# Editing a nanobody against a Paenibacillus stalk domain-containing protein

The surface this nanobody covers is a patch of short strands, adjoining loops and a bit of helix, where hydrophobic side chains lie beside charged ones. It belongs to a stalk domain-containing protein from Paenibacillus, and the sequence here may be a single domain.

Target: MYNDKSLIYTHQPAFLGVNDLLYCPVKDLATALGAGISLKERQVVLSLKNKQTTVDLDSKDVLIQDGVVYVPVKAIVLKLGF

Starting nanobody: EVQLVESGGGLVQPGGSLRLSCAASGGTSSFNYMGWFRQAPGKEREFVAAILVTLGLTAYADSVKGRFTISADNSKNTAYLQMNSLKPEDTAVYYCAKQRSLYPRDWGQGTLVTVSS

The predicted pose of the binder on its target:
Amino acid sequence: MYNDKSLIYTHQPAFLGVNDLLYCPVKDLATALGAGISLKERQVVLSLKNKQTTVDLDSKDVLIQDGVVYVPVKAIVLKLGF
Amino acid sequence: EVQLVESGGGLVQPGGSLRLSCAASGGTSSFNYMGWFRQAPGKEREFVAAILVTLGLTAYADSVKGRFTISADNSKNTAYLQMNSLKPEDTAVYYCAKQRSLYPRDWGQGTLVTVSS
């Protein structure tokens, strides 16, 4: 489910990051997974059914480019049960 | 380093309104996250409201929901906090903060809000 059919590009494409990890805009990933997205203080919360994960905006695992928040795709999909 | 300047504080009667501004300057051309925090004398600094501009998301502390509204003008590197129906317990120094940095020095100097008869 991480193939190109699961990634919906709106403004920015997915890209390879450090150690060949795939990053994409967190909004696009949430849309592709059918996950809800919300903000809790300094964390972005992704939720799907009974599972959720948080992405700390101050974490080094988050990339911000031109105001777009990029997250590591594999780590997020695993935490949401894929 | 980014410098943050809060403004708009003052003395207001209960039920009144104030609009706070947080202008960012220095080495950044834009911001994505801006948060407002407050600290009353003798208390810990507490979260008030935040906006994540590119995602259109906002968050509020339960104590201010329905009374405070956060907004941003990214073209001016400025966030705003509209405070309505102010109560004496809203009295505090209000600070803005951008995305967390390694050092606490990315807080602004603060702007005092006093709600009193």

All structures here are models of the complex, and all binding outcomes are predictions drawn from them, with nothing measured. Numbering runs sequentially along each chain rather than following an antibody scheme. Each design is built on and compared with the best so far, called the reference. Edits are always in the binder.

## Glutamine 99 to aspartate, leucine 102 to tyrosine

Both positions are in CDR3. Gln99 packs against target Leu57 and hydrogen-bonds to its backbone, while Leu102 has no consistent contact.

The pair ranks better and becomes the reference. Asp99 makes a backbone hydrogen bond with target Arg42, Tyr102 grazes target Arg42 and Asp58, and binder Arg100 loses its bond to Asp58. An acid near Arg42 plausibly helps, but neither edit is tested alone.

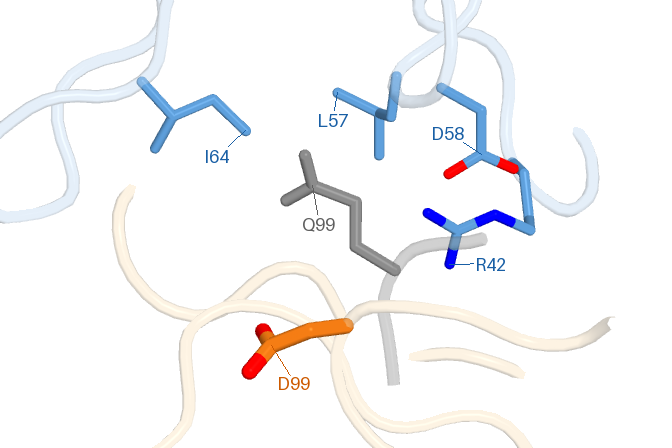
Glutamine 99 to aspartate near target Arg42, Leu57 and Asp58, with the old side chain gray, the new one orange and target residues blue. These views use one predicted model apiece and draw its polar contacts as dashes; the text follows the consensus of the predictions, so the two can differ.

## Tyrosine 33 to valine, alanine 50 to glutamine

Tyr33 in CDR1 lies against target Glu41, Arg42 and Leu57 and hydrogen-bonds to the Glu41 backbone. Ala50 in CDR2 only brushes target Leu39 and Glu41.

This design comes out far behind in the prediction, with no reliable placement on the target. Losing the ring and its hydrogen bond may remove an anchor for this pose, though Gln50 could also contribute.

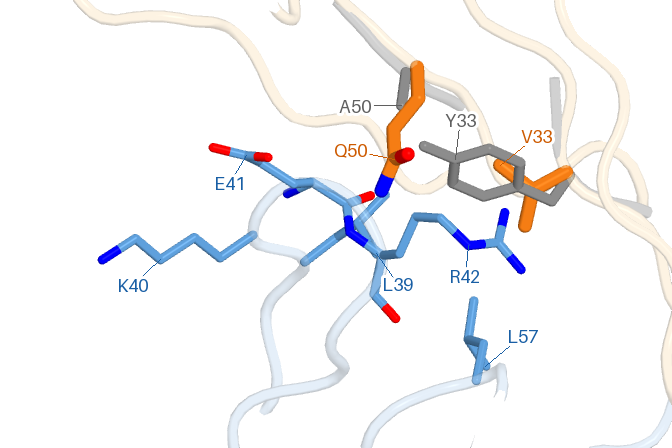
Tyrosine 33 to valine and alanine 50 to glutamine, overlaid near target Leu39, Glu41 and Arg42.

## Asparagine 32 to leucine, alanine 50 to phenylalanine, leucine 57 to arginine, serine 101 to tyrosine

Asn32 in CDR1 rests on target Gly67, and binder Leu57 in CDR2 covers target Ile37, Ser38 and Leu39. Ala50 skims target Leu39 and Glu41, and Ser101 in CDR3 skims target Arg42.

The design ranks far worse, and its binding mode is uncertain. A charge on a hydrophobic patch and two new rings are all plausible causes.

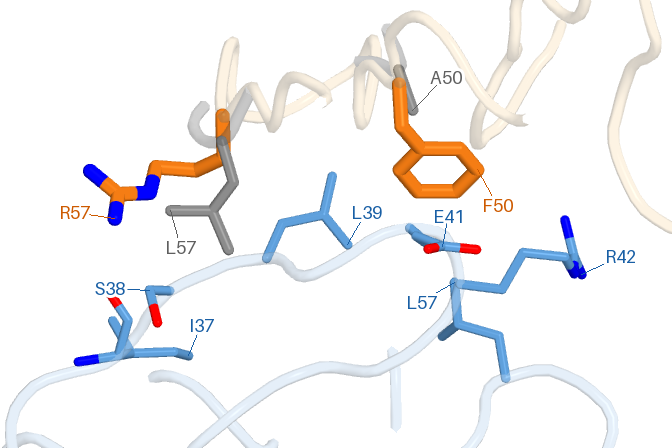
Leucine 57 to arginine and alanine 50 to phenylalanine, overlaid near target Ile37, Ser38 and Leu39.

## Tyrosine 33 to glycine, leucine 52 to isoleucine, alanine 59 to proline, aspartate 99 to glutamate

Tyr33 contacts target Glu41, Arg42 and Leu57. Leu52 and Ala59 in CDR2 both touch target Leu39, and Asp99 has its backbone bond with target Arg42.

Together these are predicted to destabilize the complex severely, and no convincing pose emerges. Glycine strips away a large contact and proline may distort the backbone, but the effects cannot be separated.

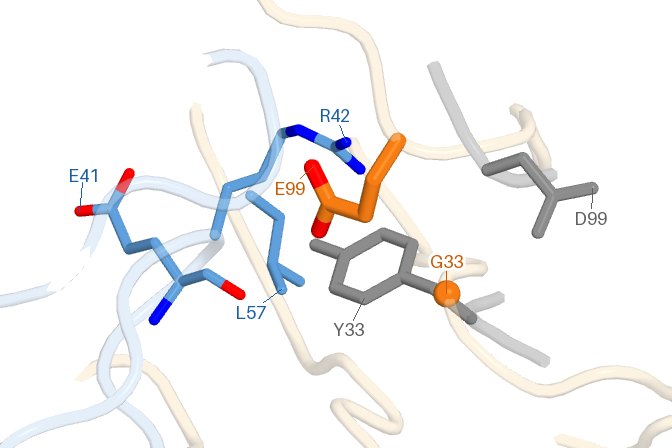
Tyrosine 33 to glycine and aspartate 99 to glutamate, overlaid near target Glu41, Arg42 and Leu57.

## Tyrosine 103 to glycine

Tyr103 in CDR3 has no lasting contact with the target.

The design ranks about level with the reference, which stays. Glycine makes no lasting contact either, so the ring appears dispensable here.

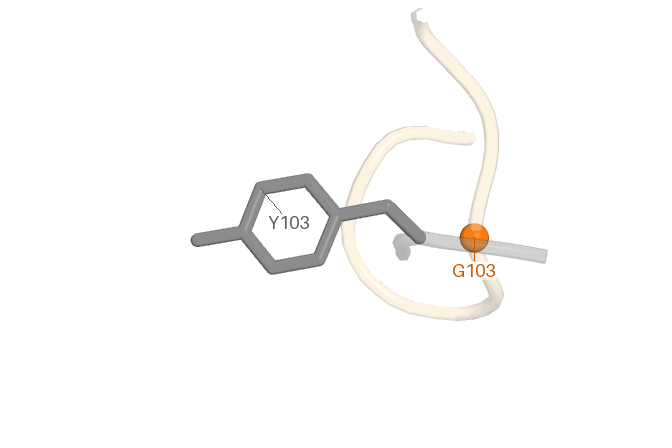
Tyrosine 103 to glycine, with no target residue close enough to draw.

## Serine 30 to threonine, tyrosine 33 to valine, alanine 50 to glutamine, tyrosine 103 to glycine

Ser30 in CDR1 and Tyr103 make no regular contact. Tyr33 still sits on target Glu41, Arg42 and Leu57, with Ala50 just reaching target Leu39 and Glu41.

The modelled interaction gets stronger, and all four edits carry forward in a shifted pose. Val33 now meets target Ile64 and Gly67, while Gln50 packs against target Leu39 and Leu57 and hydrogen-bonds to Arg42. Framework Phe37 and Phe47 also reach target Arg42, although Asp99 loses its backbone bond there.

The same edits at 33 and 50 ranked far worse as a pair, so context matters. Thr30, Gly103 or both may permit the new pose indirectly, since neither holds a contact.

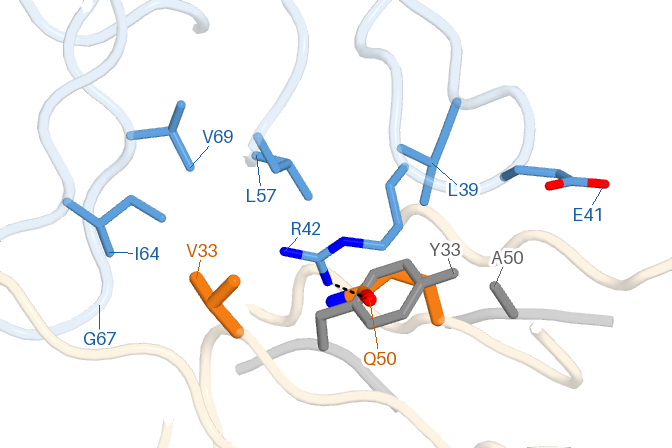
Tyrosine 33 to valine and alanine 50 to glutamine among target Leu39, Arg42, Leu57 and Ile64.

## Proline 104 to alanine

Pro104 in CDR3 makes no persistent contact with the target.

This single edit comes out far ahead in the prediction and enters the reference. Ala104 has no persistent contact either, but binder Ser101 gains target Leu63, Tyr102 gains target Lys60, and Val33 trades target Gly67 for Leu57. Proline restricts the backbone, so removing it probably lets CDR3 settle against the target.

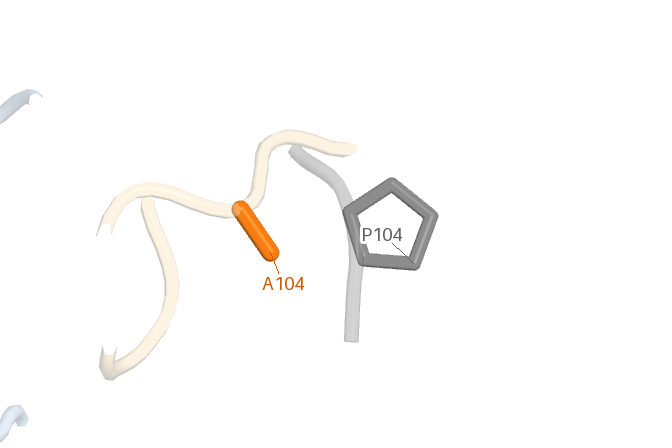
Proline 104 to alanine, old binder overlaid on the new pose, with no target residue near enough to draw.

## Leucine 52 to tyrosine, leucine 55 to tryptophan

In CDR2, Leu52 touches target Leu39, and Leu55 lies across target Val26, Lys27 and Ile37.

The modelled interaction gets much weaker. Trp55 keeps the same partners, while Tyr52 leaves Leu39 to pack against target Val69 and bond to its backbone. The hydrogen bond to the target Gly67 backbone passes from binder Thr54 to Asn32. The rings may be too bulky for CDR2 to sit as before.

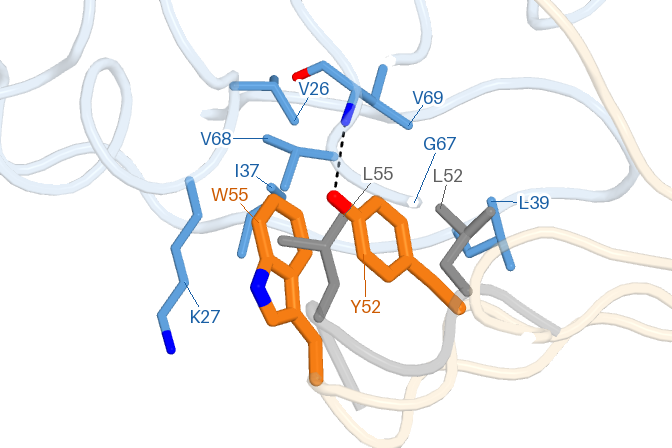
Leucine 52 to tyrosine and leucine 55 to tryptophan near target Val26, Lys27, Leu39 and Val69.

## Glutamine 50 to methionine, arginine 100 to lysine

Gln50 packs against target Leu39 and Leu57 and hydrogen-bonds to Arg42. Arg100 in CDR3 only grazes target Ile64.

The pair ranks worse. Lys100 grazes the same residue, and Met50 keeps the packing but loses the hydrogen bond. Binder Val33, Thr54 and Leu55 also give up contacts. The missing amide is the likelier cause, though it is not isolated.

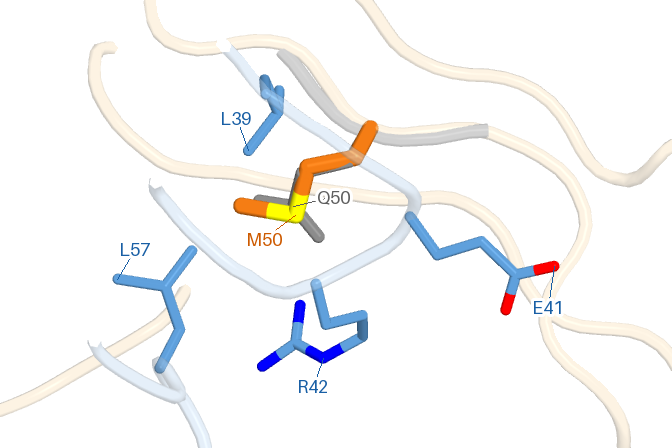
Glutamine 50 to methionine beside target Leu39, Arg42 and Leu57.

## Glutamine 50 to tyrosine

This edit again replaces the side chain that spans target Leu39, Leu57 and Arg42.

It is predicted to destabilize the complex. Tyr50 packs against target Arg42 and Leu57, but the Leu39 contact and the hydrogen bond disappear, as does the reference's salt bridge between binder Asp99 and Arg42. Taken with methionine, this suggests that position 50 needs to bond to Arg42 as well as pack.

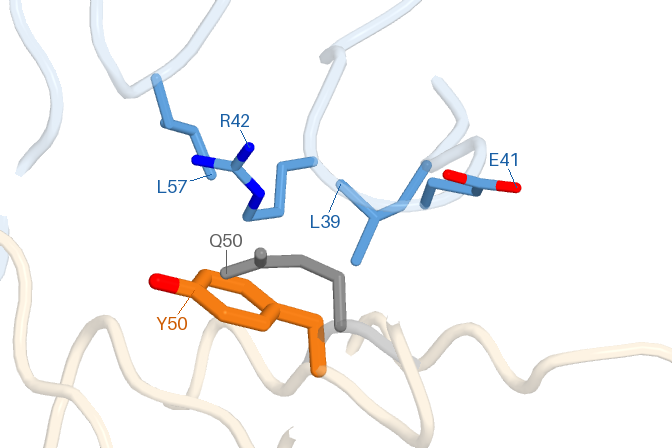
Glutamine 50 to tyrosine beside target Leu39, Arg42 and Leu57.

## Serine 101 to methionine

Ser101 sits against target Leu63 and hydrogen-bonds to the backbone of target Ile64.

The design falls far behind in the prediction. Met101 hardly reaches either residue, and binder Val33 slips from target Leu57 back to Gly67. Despite its hydrophobic neighbours, this spot seems to need a small hydrogen-bonding side chain.

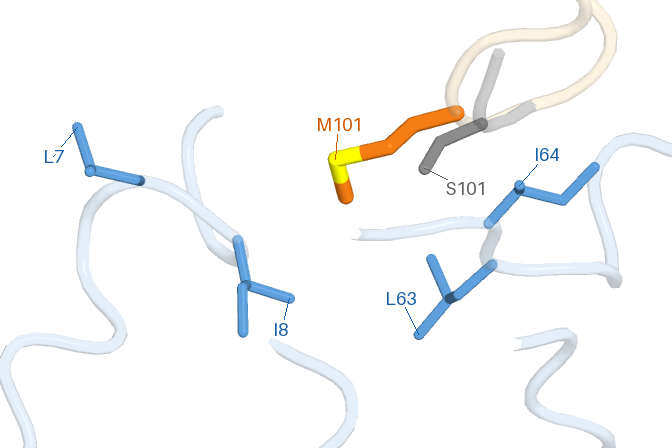
Serine 101 to methionine near target Leu63 and Ile64, with the old binder overlaid on the new pose.

## Asparagine 32 to leucine, arginine 100 to phenylalanine, tyrosine 102 to phenylalanine, glycine 103 to arginine

Asn32 touches target Gly67, and Arg100 brushes target Ile64. Tyr102 packs against target Lys60 and Leu63. Main-chain hydrogen bonds join Tyr102 to target Val62 and Gly103 to target Ser59.

This combination ranks far worse and yields no dependable pose. Replacing glycine might disturb that main-chain pairing, but any of the four could be responsible.

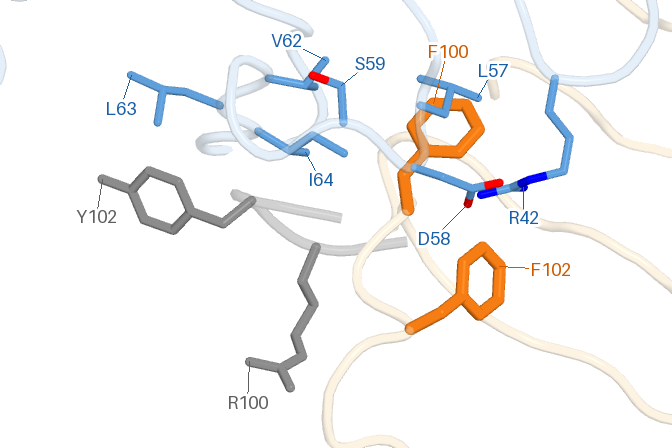
Tyrosine 102 to phenylalanine and arginine 100 to phenylalanine, overlaid near target Val62, Leu63 and Ile64.

## Leucine 52 to isoleucine, leucine 55 to tyrosine, tyrosine 102 to threonine, arginine 105 to glutamine

Leu52 contacts target Leu39, Leu55 covers target Val26, Lys27 and Ile37, and Tyr102 lies along target Lys60, Val62 and Leu63. Arg105 in CDR3 forms a salt bridge with target Asp58, although it is near the like-charged Arg42.

The modelled interaction is far weaker, with no trustworthy pose. Losing a ring and a salt bridge while reshaping CDR2 may disrupt too much at once.

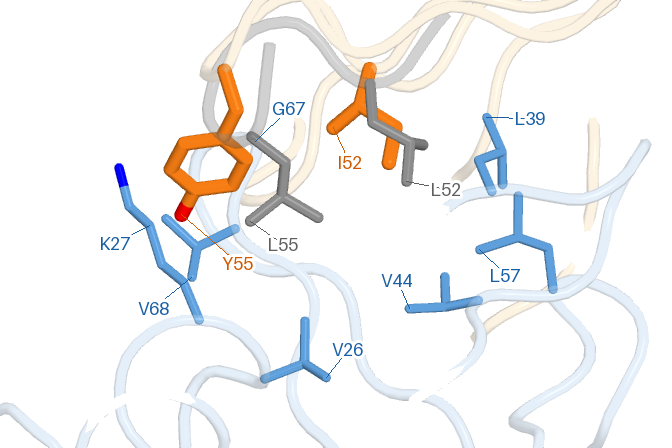
Leucine 55 to tyrosine and leucine 52 to isoleucine, overlaid near target Val26, Lys27 and Leu39.

## Asparagine 32 to threonine, valine 33 to tryptophan

Asn32 rests on target Gly67, and Val33 fits against target Leu57 and Ile64.

These edits are predicted to destabilize the complex greatly, leaving its arrangement unresolved. Tyrosine fitted at 33 in the earlier pose, but the shifted one may lack room for a ring. Thr32 could share the blame.

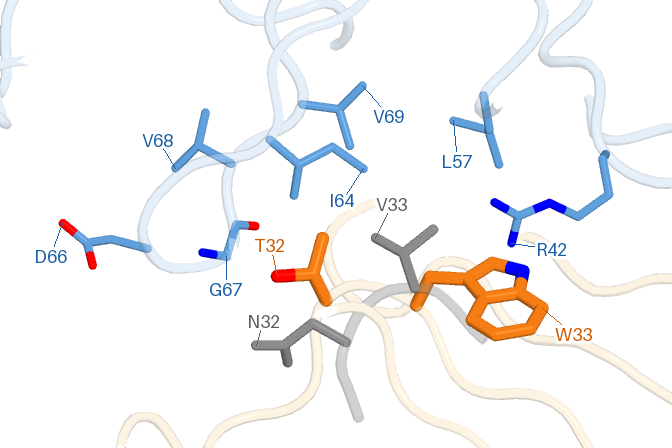
Valine 33 to tryptophan and asparagine 32 to threonine near target Leu57, Ile64 and Gly67.

## Leucine 57 to phenylalanine

Binder Leu57 lies on target Ser38 and Leu39.

The design ranks far worse. Phe57 keeps both partners and adds target Ile37, so the contacts alone do not explain the drop. The pose shifts, suggesting that fitting the ring costs something elsewhere.

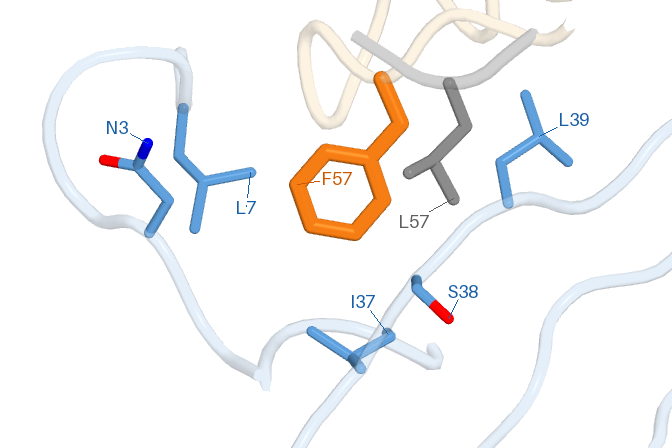
Leucine 57 to phenylalanine against target Ile37, Ser38 and Leu39.

## Valine 33 to asparagine

Val33 makes hydrophobic contact with target Leu57 and Ile64.

Asparagine comes out behind in the prediction. It only skims target Ile64, Gly67 and Val69, while binder Leu52 picks up target Leu57. A polar amide probably suits this greasy spot poorly.

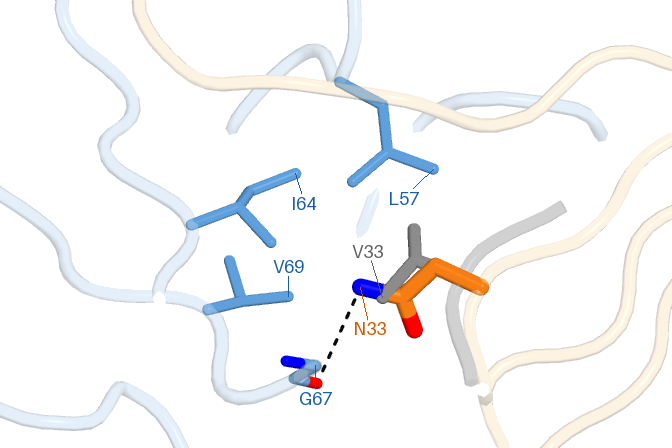
Valine 33 to asparagine near target Leu57, Ile64, Gly67 and Val69.

## What this target wants from a binder

The best design is the reference reached with proline 104 to alanine. It carries Thr30, Val33, Gln50, Asp99, Tyr102, Gly103 and Ala104, ranks far better than the start, and has a confidently predicted interface.

Final nanobody: EVQLVESGGGLVQPGGSLRLSCAASGGTSTFNVMGWFRQAPGKEREFVAQILVTLGLTAYADSVKGRFTISADNSKNTAYLQMNSLKPEDTAVYYCAKDRSYGARDWGQGTLVTVSS

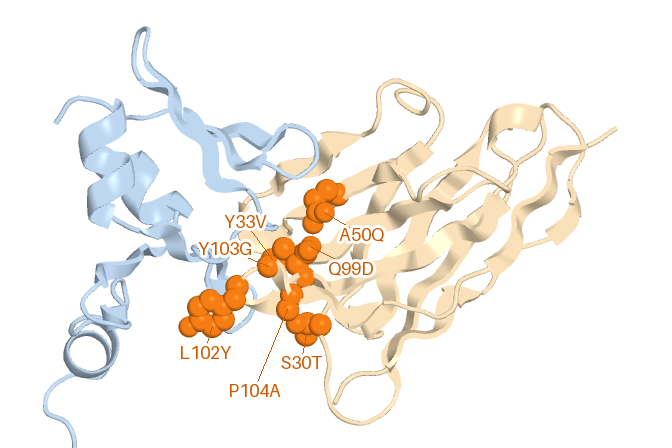
The final complex, target pale blue and binder pale orange, with side chains that differ from the start as orange spheres.

The predictions favor modest aliphatic side chains on the hydrophobic surface: binder Val33 against target Leu57 and Ile64, and binder leucines 52, 55 and 57 across target Leu39, Ile37 and Val26. Around target Arg42, they favor a hydrogen bond from Gln50, a salt bridge from Asp99 and packing from framework Phe37 and Phe47.

In CDR3, they favor a small, polar Ser101 bonding to the target Ile64 backbone, and alanine over proline at 104. The preferred pose also has Tyr102 and Gly103 pairing with the target's main chain and Arg105 meeting target Asp58, though those contacts are not tested singly.

The models argue against aromatic replacements in CDR2, a polar amide at 33, and trading the hydrogen bonds at 50 or 101 for hydrophobic bulk.